# Nanobody substitutions against a Methanobacterium subterraneum protein adenylyltransferase

A phenylalanine projecting from a helix marks this site on the protein adenylyltransferase of Methanobacterium subterraneum. Leucines, acidic residues and the edge of a strand lie nearby.

Target sequence: MKREIREQVEKFLEKQDAVVLSYLFGSVAQQRAGKLSDVDLAVYLDETLNSYEKFDLELGLLSDLGDIIGTDRVDLVVMNDAPISLNFEVINANHPLFIRDKDL

Starting nanobody: QVQLVESGGGLVQAGGSLRLSCAASGSTSGINRMGWYRQAPGKERELVAAIYTDDGEAYYADSVKGRFTISRDNAKNTVYLQMNSLKPEDTAVYYCAALVGPGLRAYWGQGTQVTVSS

The predicted pose of the binder on its target:
Amino acid sequence: MKREIREQVEKFLEKQDAVVLSYLFGSVAQQRAGKLSDVDLAVYLDETLNSYEKFDLELGLLSDLGDIIGTDRVDLVVMNDAPISLNFEVINANHPLFIRDKDL
Amino acid sequence: QVQLVESGGGLVQAGGSLRLSCAASGSTSGINRMGWYRQAPGKERELVAAIYTDDGEAYYADSVKGRFTISRDNAKNTVYLQMNSLKPEDTAVYYCAALVGPGLRAYWGQGTQVTVSS
């Protein structure tokens, strides 16, 4: 992912108060992506969101991130709901985009 | 890979009822929740109702609680929005949306117009 687009994604996620952590992972994070590769993003959301707020946030994130990155090939892992093995892959790739200060 | 087709919109008088349908087709096994949004001219899109496919729990905007009911037919991958006691403020284009996971992706329908006259 180009540095300018990554910076825009980071700024966008920082403005989303309910996004606590975010990571890039998969082939894009490892700089092995081809032009047809998916962009794999992971977020950890504020645990106090109710299901209505969470659904609305998830759809909004996908729509806005697709616009910023310029592709519909964006997969968003919500770490709150993801299997432990997938979350381990995300953390092990170790490409944070945004980590909100003092909170997990 | 998921297509959503809305139906059931139209013109209705205040106090009336409409039932919207959204049929999902394609790779539907990964759909984990579906919902209805609406957008009136000059306004931001609003989540109206959502339903989780695993347990059938439903969630609503405060503005429609008690008047609208979302439901799902698991066998047909179809969700419904029963809209009762309609008000002119409910006038909007209604869009079906689905979240498909894991690694969420969103799919949207084309929209169906609902017009509530006084």

All structures and outcomes here come from computed predictions of the interface, not from measurement. Numbering is sequential along each chain and follows no antibody scheme. Each mutant is made from and compared with the running best, initially the starting nanobody.

## Gly35→Ala + Tyr59→Ile

Here Gly35→Ala + Tyr59→Ile is examined, and predicted binding is essentially unaffected. In CDR1, alanine turns a glancing contact with target Phe55 into packing. In CDR2, isoleucine still meets target Ser51 and Tyr52 but loses the hydrogen bond to Ser51. The effects may cancel or both be small, and neither substitution is kept.

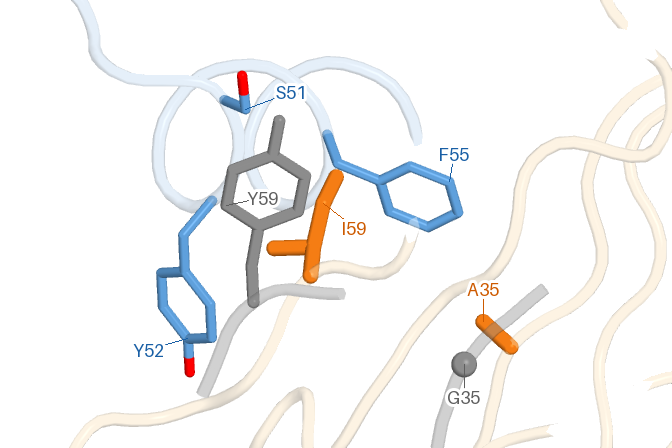
Gly35→Ala + Tyr59→Ile is shown with old side chains in gray, new ones in orange, and target Ser51, Tyr52 and Phe55 in blue. In every panel, a dashed line is a polar contact in that particular model; the discussion ignores those that don't recur across predictions.

## Tyr59→Leu

With Tyr59→Leu, predicted affinity will probably stay put. Leucine gives up the hydrogen bond to target Ser51 and trades contact with target Tyr52 for Phe55, while binder Arg45 gains a salt bridge to target Asp64. The tyrosine hydroxyl appears dispensable.

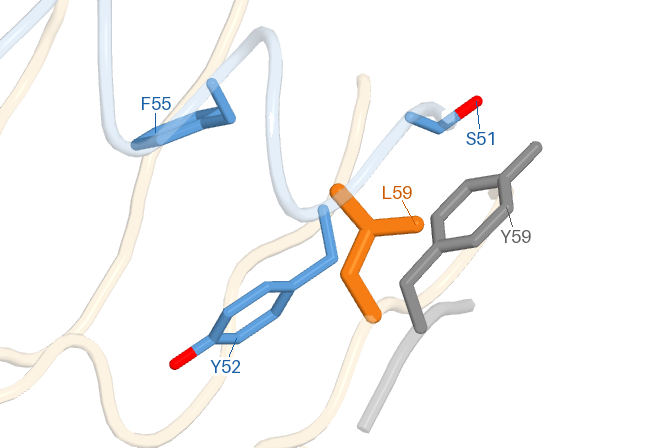
Tyr59→Leu is shown with target Ser51, Tyr52 and Phe55.

## Tyr52→Phe + Arg105→His

Tyr52→Phe + Arg105→His can be regarded as neutral for modelled binding. CDR2 residue 52 extends its contacts from target Ser51 to target Tyr52 and Phe55. In CDR3, histidine forfeits the salt bridges to target Asp38 and Asp75, and binder Leu47 and Tyr59 lose hydrogen bonds too. The added packing may offset these losses.

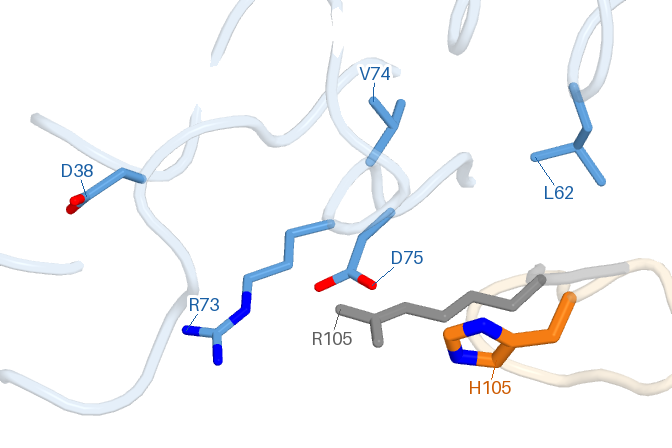
Arg105→His is shown among target Asp38, Leu62, Arg73, Val74 and Asp75.

## Tyr59→Phe

The binder with Tyr59→Phe is predicted to be comparable to the running best. The ring stays against target Ser51 and Tyr52 and adds Phe55, again suggesting that nonpolar contact can replace the hydrogen bond to Ser51.

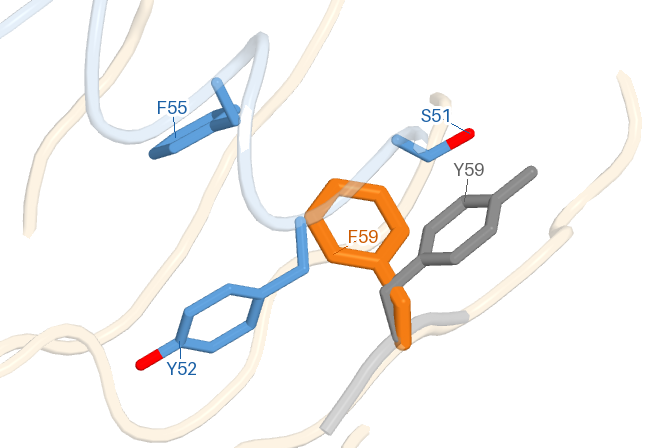
Tyr59→Phe appears beside target Ser51, Tyr52 and Phe55.

## Gly35→Val + Gly103→Tyr

The binder is altered by Gly35→Val + Gly103→Tyr, and its computed grip loosens. Both glycines only graze the target, whereas valine meets target Leu59 and the CDR3 tyrosine lies against target Phe25, Asp75, Val77 and Leu86. However, hydrogen bonds from binder Tyr37 to target Asp56 and from binder Tyr59 to target Ser51 disappear. Added bulk at either position may disturb the fit.

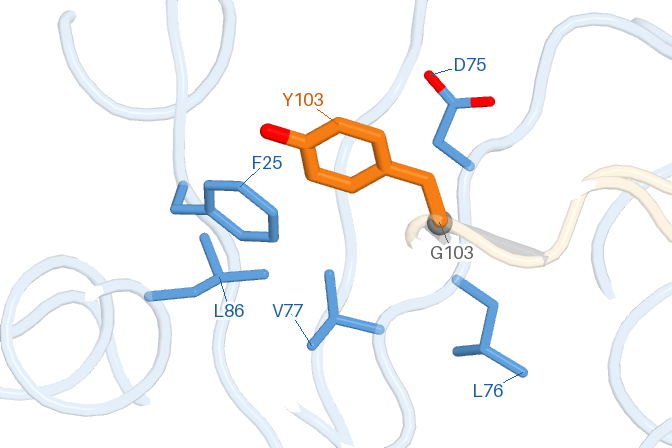
Gly103→Tyr is shown with target Phe25, Asp75, Leu76, Val77 and Leu86.

## Tyr59→Leu + Arg105→Tyr

In brief, Tyr59→Leu + Arg105→Tyr seems to hurt predicted binding. Leucine contacts target Ser51, Tyr52 and Phe55 without the former hydrogen bond, and the new tyrosine replaces the salt bridges to target Asp38 and Asp75 with hydrogen bonds. Since Tyr59→Leu alone is neutral, Arg105→Tyr is the likelier cause, perhaps through uncompensated loss of charge pairing.

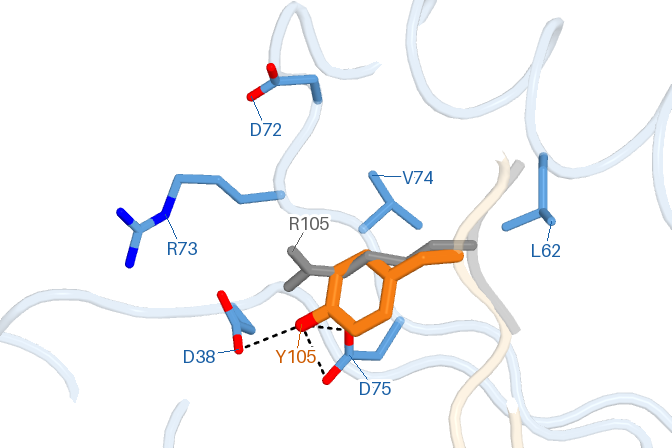
Arg105→Tyr is shown near target Asp38, Leu62 and Asp72 through Asp75.

## Gly35→Glu + Ala106→Leu

When Gly35→Glu + Ala106→Leu is examined, predicted binding is greatly diminished. Originally, binder Gly35 skims target Phe55 and CDR3 Ala106 rests on target Leu62. The mutant cannot be placed reliably, so its contacts are unknown. A buried carboxylate and crowding against the helix are both plausible causes.

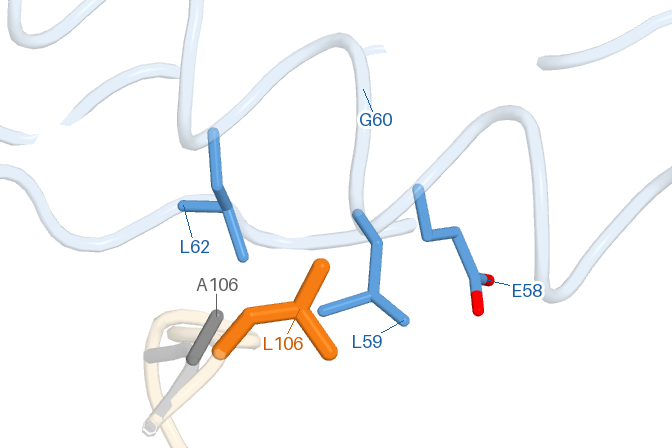
Ala106→Leu, with the mutant laid onto the earlier pose, is shown beside target Glu58, Leu59, Gly60 and Leu62.

## Arg33→His

With Arg33→His, affinity is expected to hold steady. This CDR1 position keeps its contact with target Phe55 but sheds both a salt bridge to target Glu58 and a close approach to the like-charged target Lys54. Lost attraction and relieved repulsion may balance.

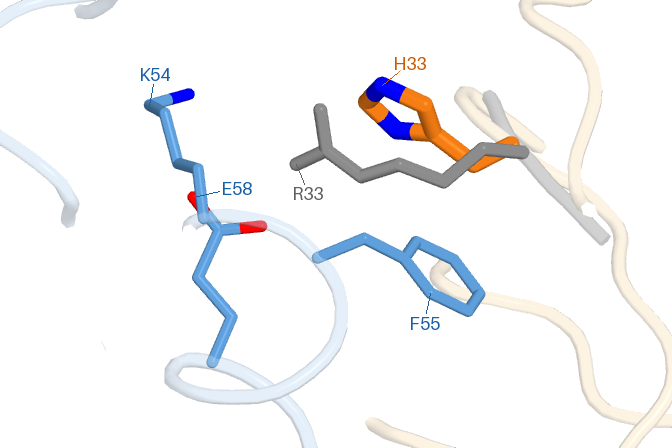
Arg33→His is shown with target Lys54, Phe55 and Glu58.

## Arg33→Pro

Arg33→Pro counts as an upgrade to predicted binding, and this mutant becomes the running best. Proline retains target Phe55 and leaves Lys54 and Glu58, while binder Tyr59 loses its hydrogen bond to target Ser51. Histidine makes the same contact without benefit, so the contacts do not explain the gain. Proline may steady the CDR1 backbone.

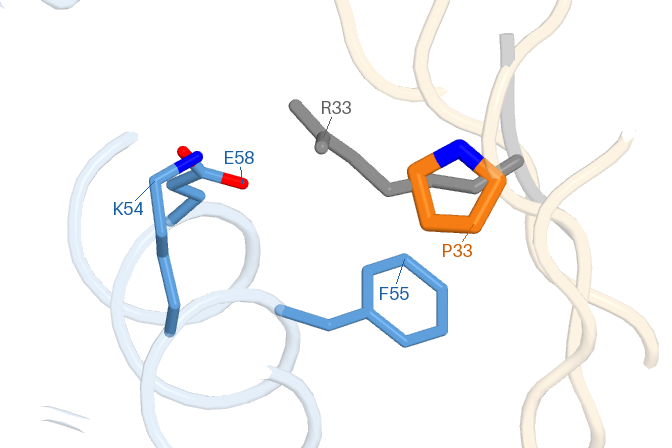
Arg33→Pro is shown with target Lys54, Phe55 and Glu58.

## Ala50→Lys + Arg105→Lys

The binder with Ala50→Lys + Arg105→Lys is computed to be far weaker than the running best. It docks differently, with CDR2 residue 50 leaving target Phe55 for a salt bridge to target Glu10. Binder residue 105 loses target Asp38, Arg73 and Asp75 and finds no lasting partner. A long, charged side chain may not fit against Phe55, although neither substitution is tested alone.

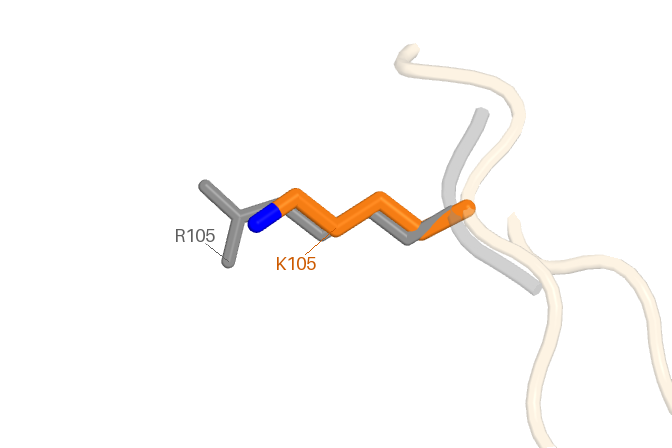
Arg105→Lys is shown with the old binder laid onto the new pose and no target residue near enough to draw.

## Arg105→Tyr + Ala106→Asp

Altering the binder by Arg105→Tyr + Ala106→Asp sharply loosens its modelled grip. No dependable binding geometry emerges. The pair removes the positive partner of target Asp38 and Asp75 and puts a carboxylate where alanine meets target Leu62. Both changes plausibly suit this acidic and nonpolar surface poorly.

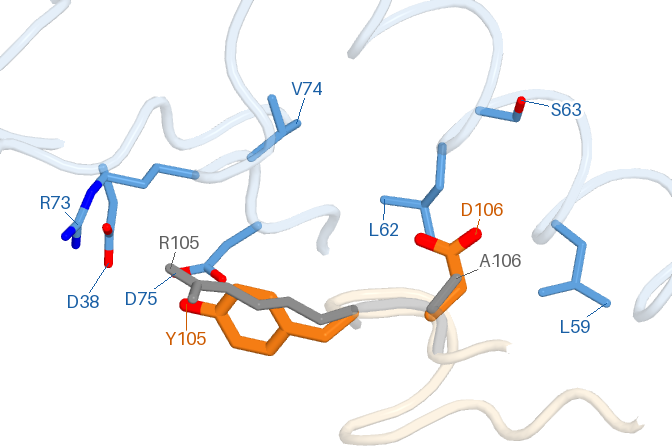
Arg105→Tyr + Ala106→Asp, laid onto the earlier pose, is shown with target residues including Asp38, Leu59, Leu62 and Asp75.

## Gly35→Ser

In short, Gly35→Ser seems to weaken predicted binding. Serine presses against target Phe55, which glycine only brushes, so no lost contact explains the decline. Alanine is tolerated here alongside Tyr59→Ile, suggesting that the hydroxyl is costly to bury or a little too large.

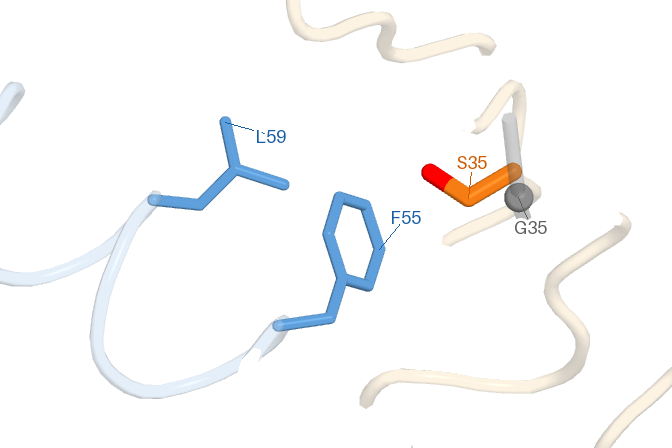
Gly35→Ser is shown with target Phe55 and Leu59.

## Asp54→Ala

Here Asp54→Ala is examined, and computed binding is about unchanged. Neither side chain at this CDR2 position makes persistent contact with the target, which probably explains the indifference.

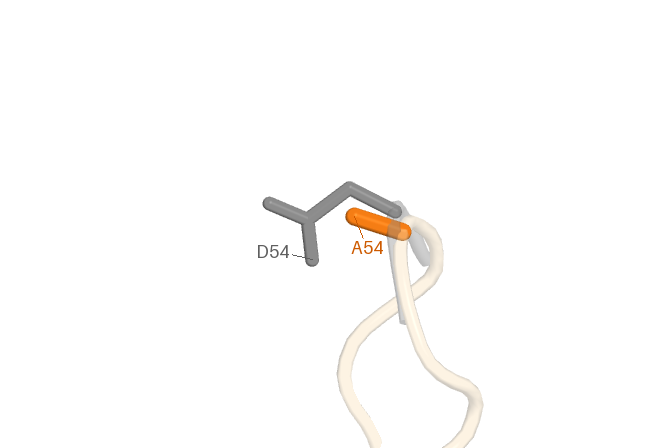
Asp54→Ala is shown with no target residue close enough to draw.

## Leu104→Lys

Given Leu104→Lys, predicted affinity will probably stay level. This CDR3 residue keeps its main-chain hydrogen bond with target Leu76, shifts its packing from Leu76 to target Val78, and gains salt bridges to target Glu58 and Asp81. Repulsion from nearby target Lys54 and the cost of desolvating charges may cancel the gains. Leucine is retained.

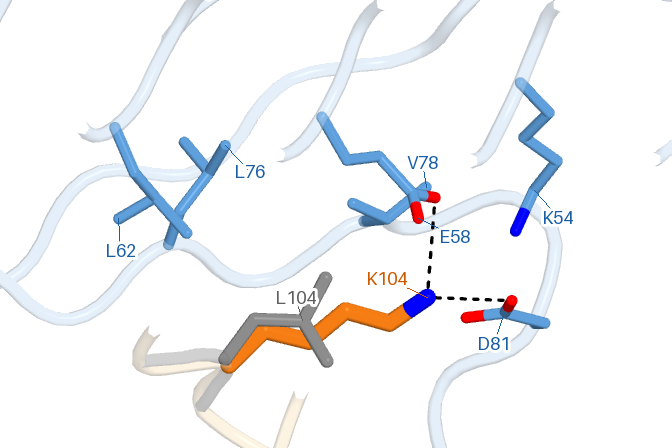
Leu104→Lys is shown among target Lys54, Glu58, Leu62, Leu76, Val78 and Asp81.

## Leu99→Arg

Leu99→Arg amounts to a large downgrade in predicted binding. The CDR3 leucine nestles against target Phe55, Glu58 and Leu59, whereas arginine pairs with target Glu58 and Asp81 in a shifted pose. Binder Leu47 also loses its backbone hydrogen bond to target Tyr52. Salt bridges apparently cannot replace this central nonpolar packing.

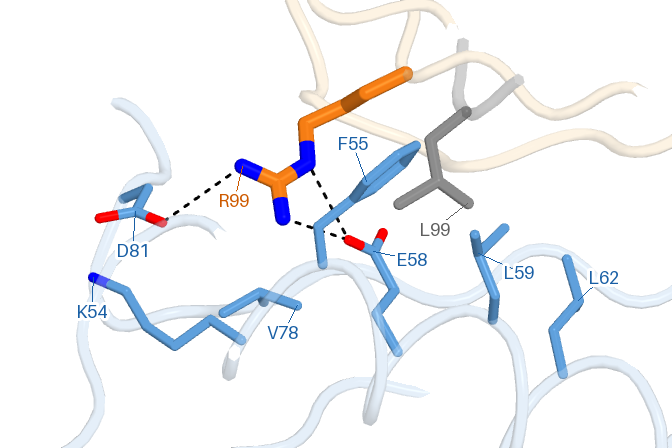
Leu99→Arg is shown with target residues including Phe55, Glu58, Leu59 and Asp81.

## Met34→Ile + Gly103→Pro

The binder with Met34→Ile + Gly103→Pro is predicted to be stronger than the running best and replaces it. CDR1 residue 34 remains at the fringe of target Phe55. Proline settles against target Asp75, which glycine only grazes, and binder Ala106 gains contact with target Leu59. A stiffer CDR3 or altered packing within the nanobody could contribute, but the two substitutions are not separated.

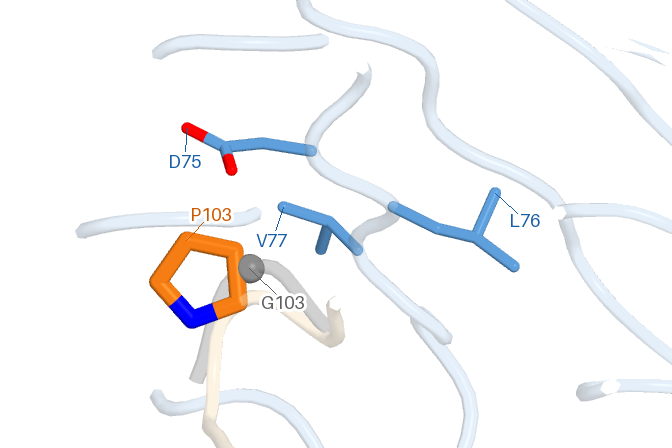
Gly103→Pro is shown with target Asp75, Leu76 and Val77.

## Tyr52→Ser + Ala106→Phe

The binder is altered by Tyr52→Ser + Ala106→Phe, and its predicted grip is greatly loosened. In the running best, binder Tyr52 hydrogen-bonds to the backbone of target Ser51, and binder Ala106 fits against target Leu59 and Leu62. The mutant yields no trustworthy pose. Phenylalanine may be too large, and serine may fall short of the target.

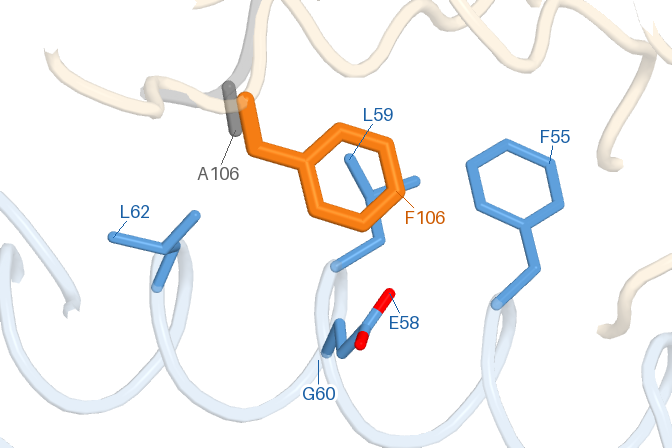
Ala106→Phe, with the mutant laid onto the earlier pose, is shown beside target Phe55, Glu58, Leu59, Gly60 and Leu62.

## Arg33→Pro + Met34→Ile + Gly103→Pro

The overall best design carries Arg33→Pro + Met34→Ile + Gly103→Pro. It is predicted to bind far better than the starting nanobody, and its interface is modelled with confidence.

Final sequence: QVQLVESGGGLVQAGGSLRLSCAASGSTSGINPIGWYRQAPGKERELVAAIYTDDGEAYYADSVKGRFTISRDNAKNTVYLQMNSLKPEDTAVYYCAALVGPPLRAYWGQGTQVTVSS

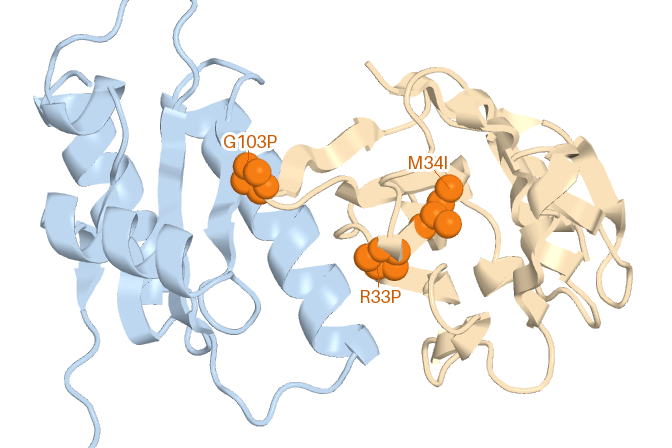
The whole complex shows the target in pale blue and the binder in pale orange, with side chains that differ from the start as orange spheres.

The predictions favor a close-fitting nonpolar surface over target Phe55, Leu59 and Leu62. Binder Pro33, Leu47, Ala50, Ala97, Leu99, Ala106 and Trp108 supply it. Around this core, binder Tyr37 hydrogen-bonds to target Asp56, binder Arg45 pairs with target Asp64, and binder Arg105 pairs with target Asp38 and Asp75. The backbone of binder residue 104 bonds to target Leu76 with either leucine or lysine in place.

On the binder, the predictions favor proline at 33 and the combination of isoleucine at 34 with proline at 103, while 59 accepts several hydrophobic side chains. They disfavor serine at 35 and arginine at 99. Paired substitutions suggest, less firmly, keeping 35, 50 and 106 small and uncharged and avoiding tyrosine at 105. Overall, they favor a snug nonpolar core with charges kept to its rim.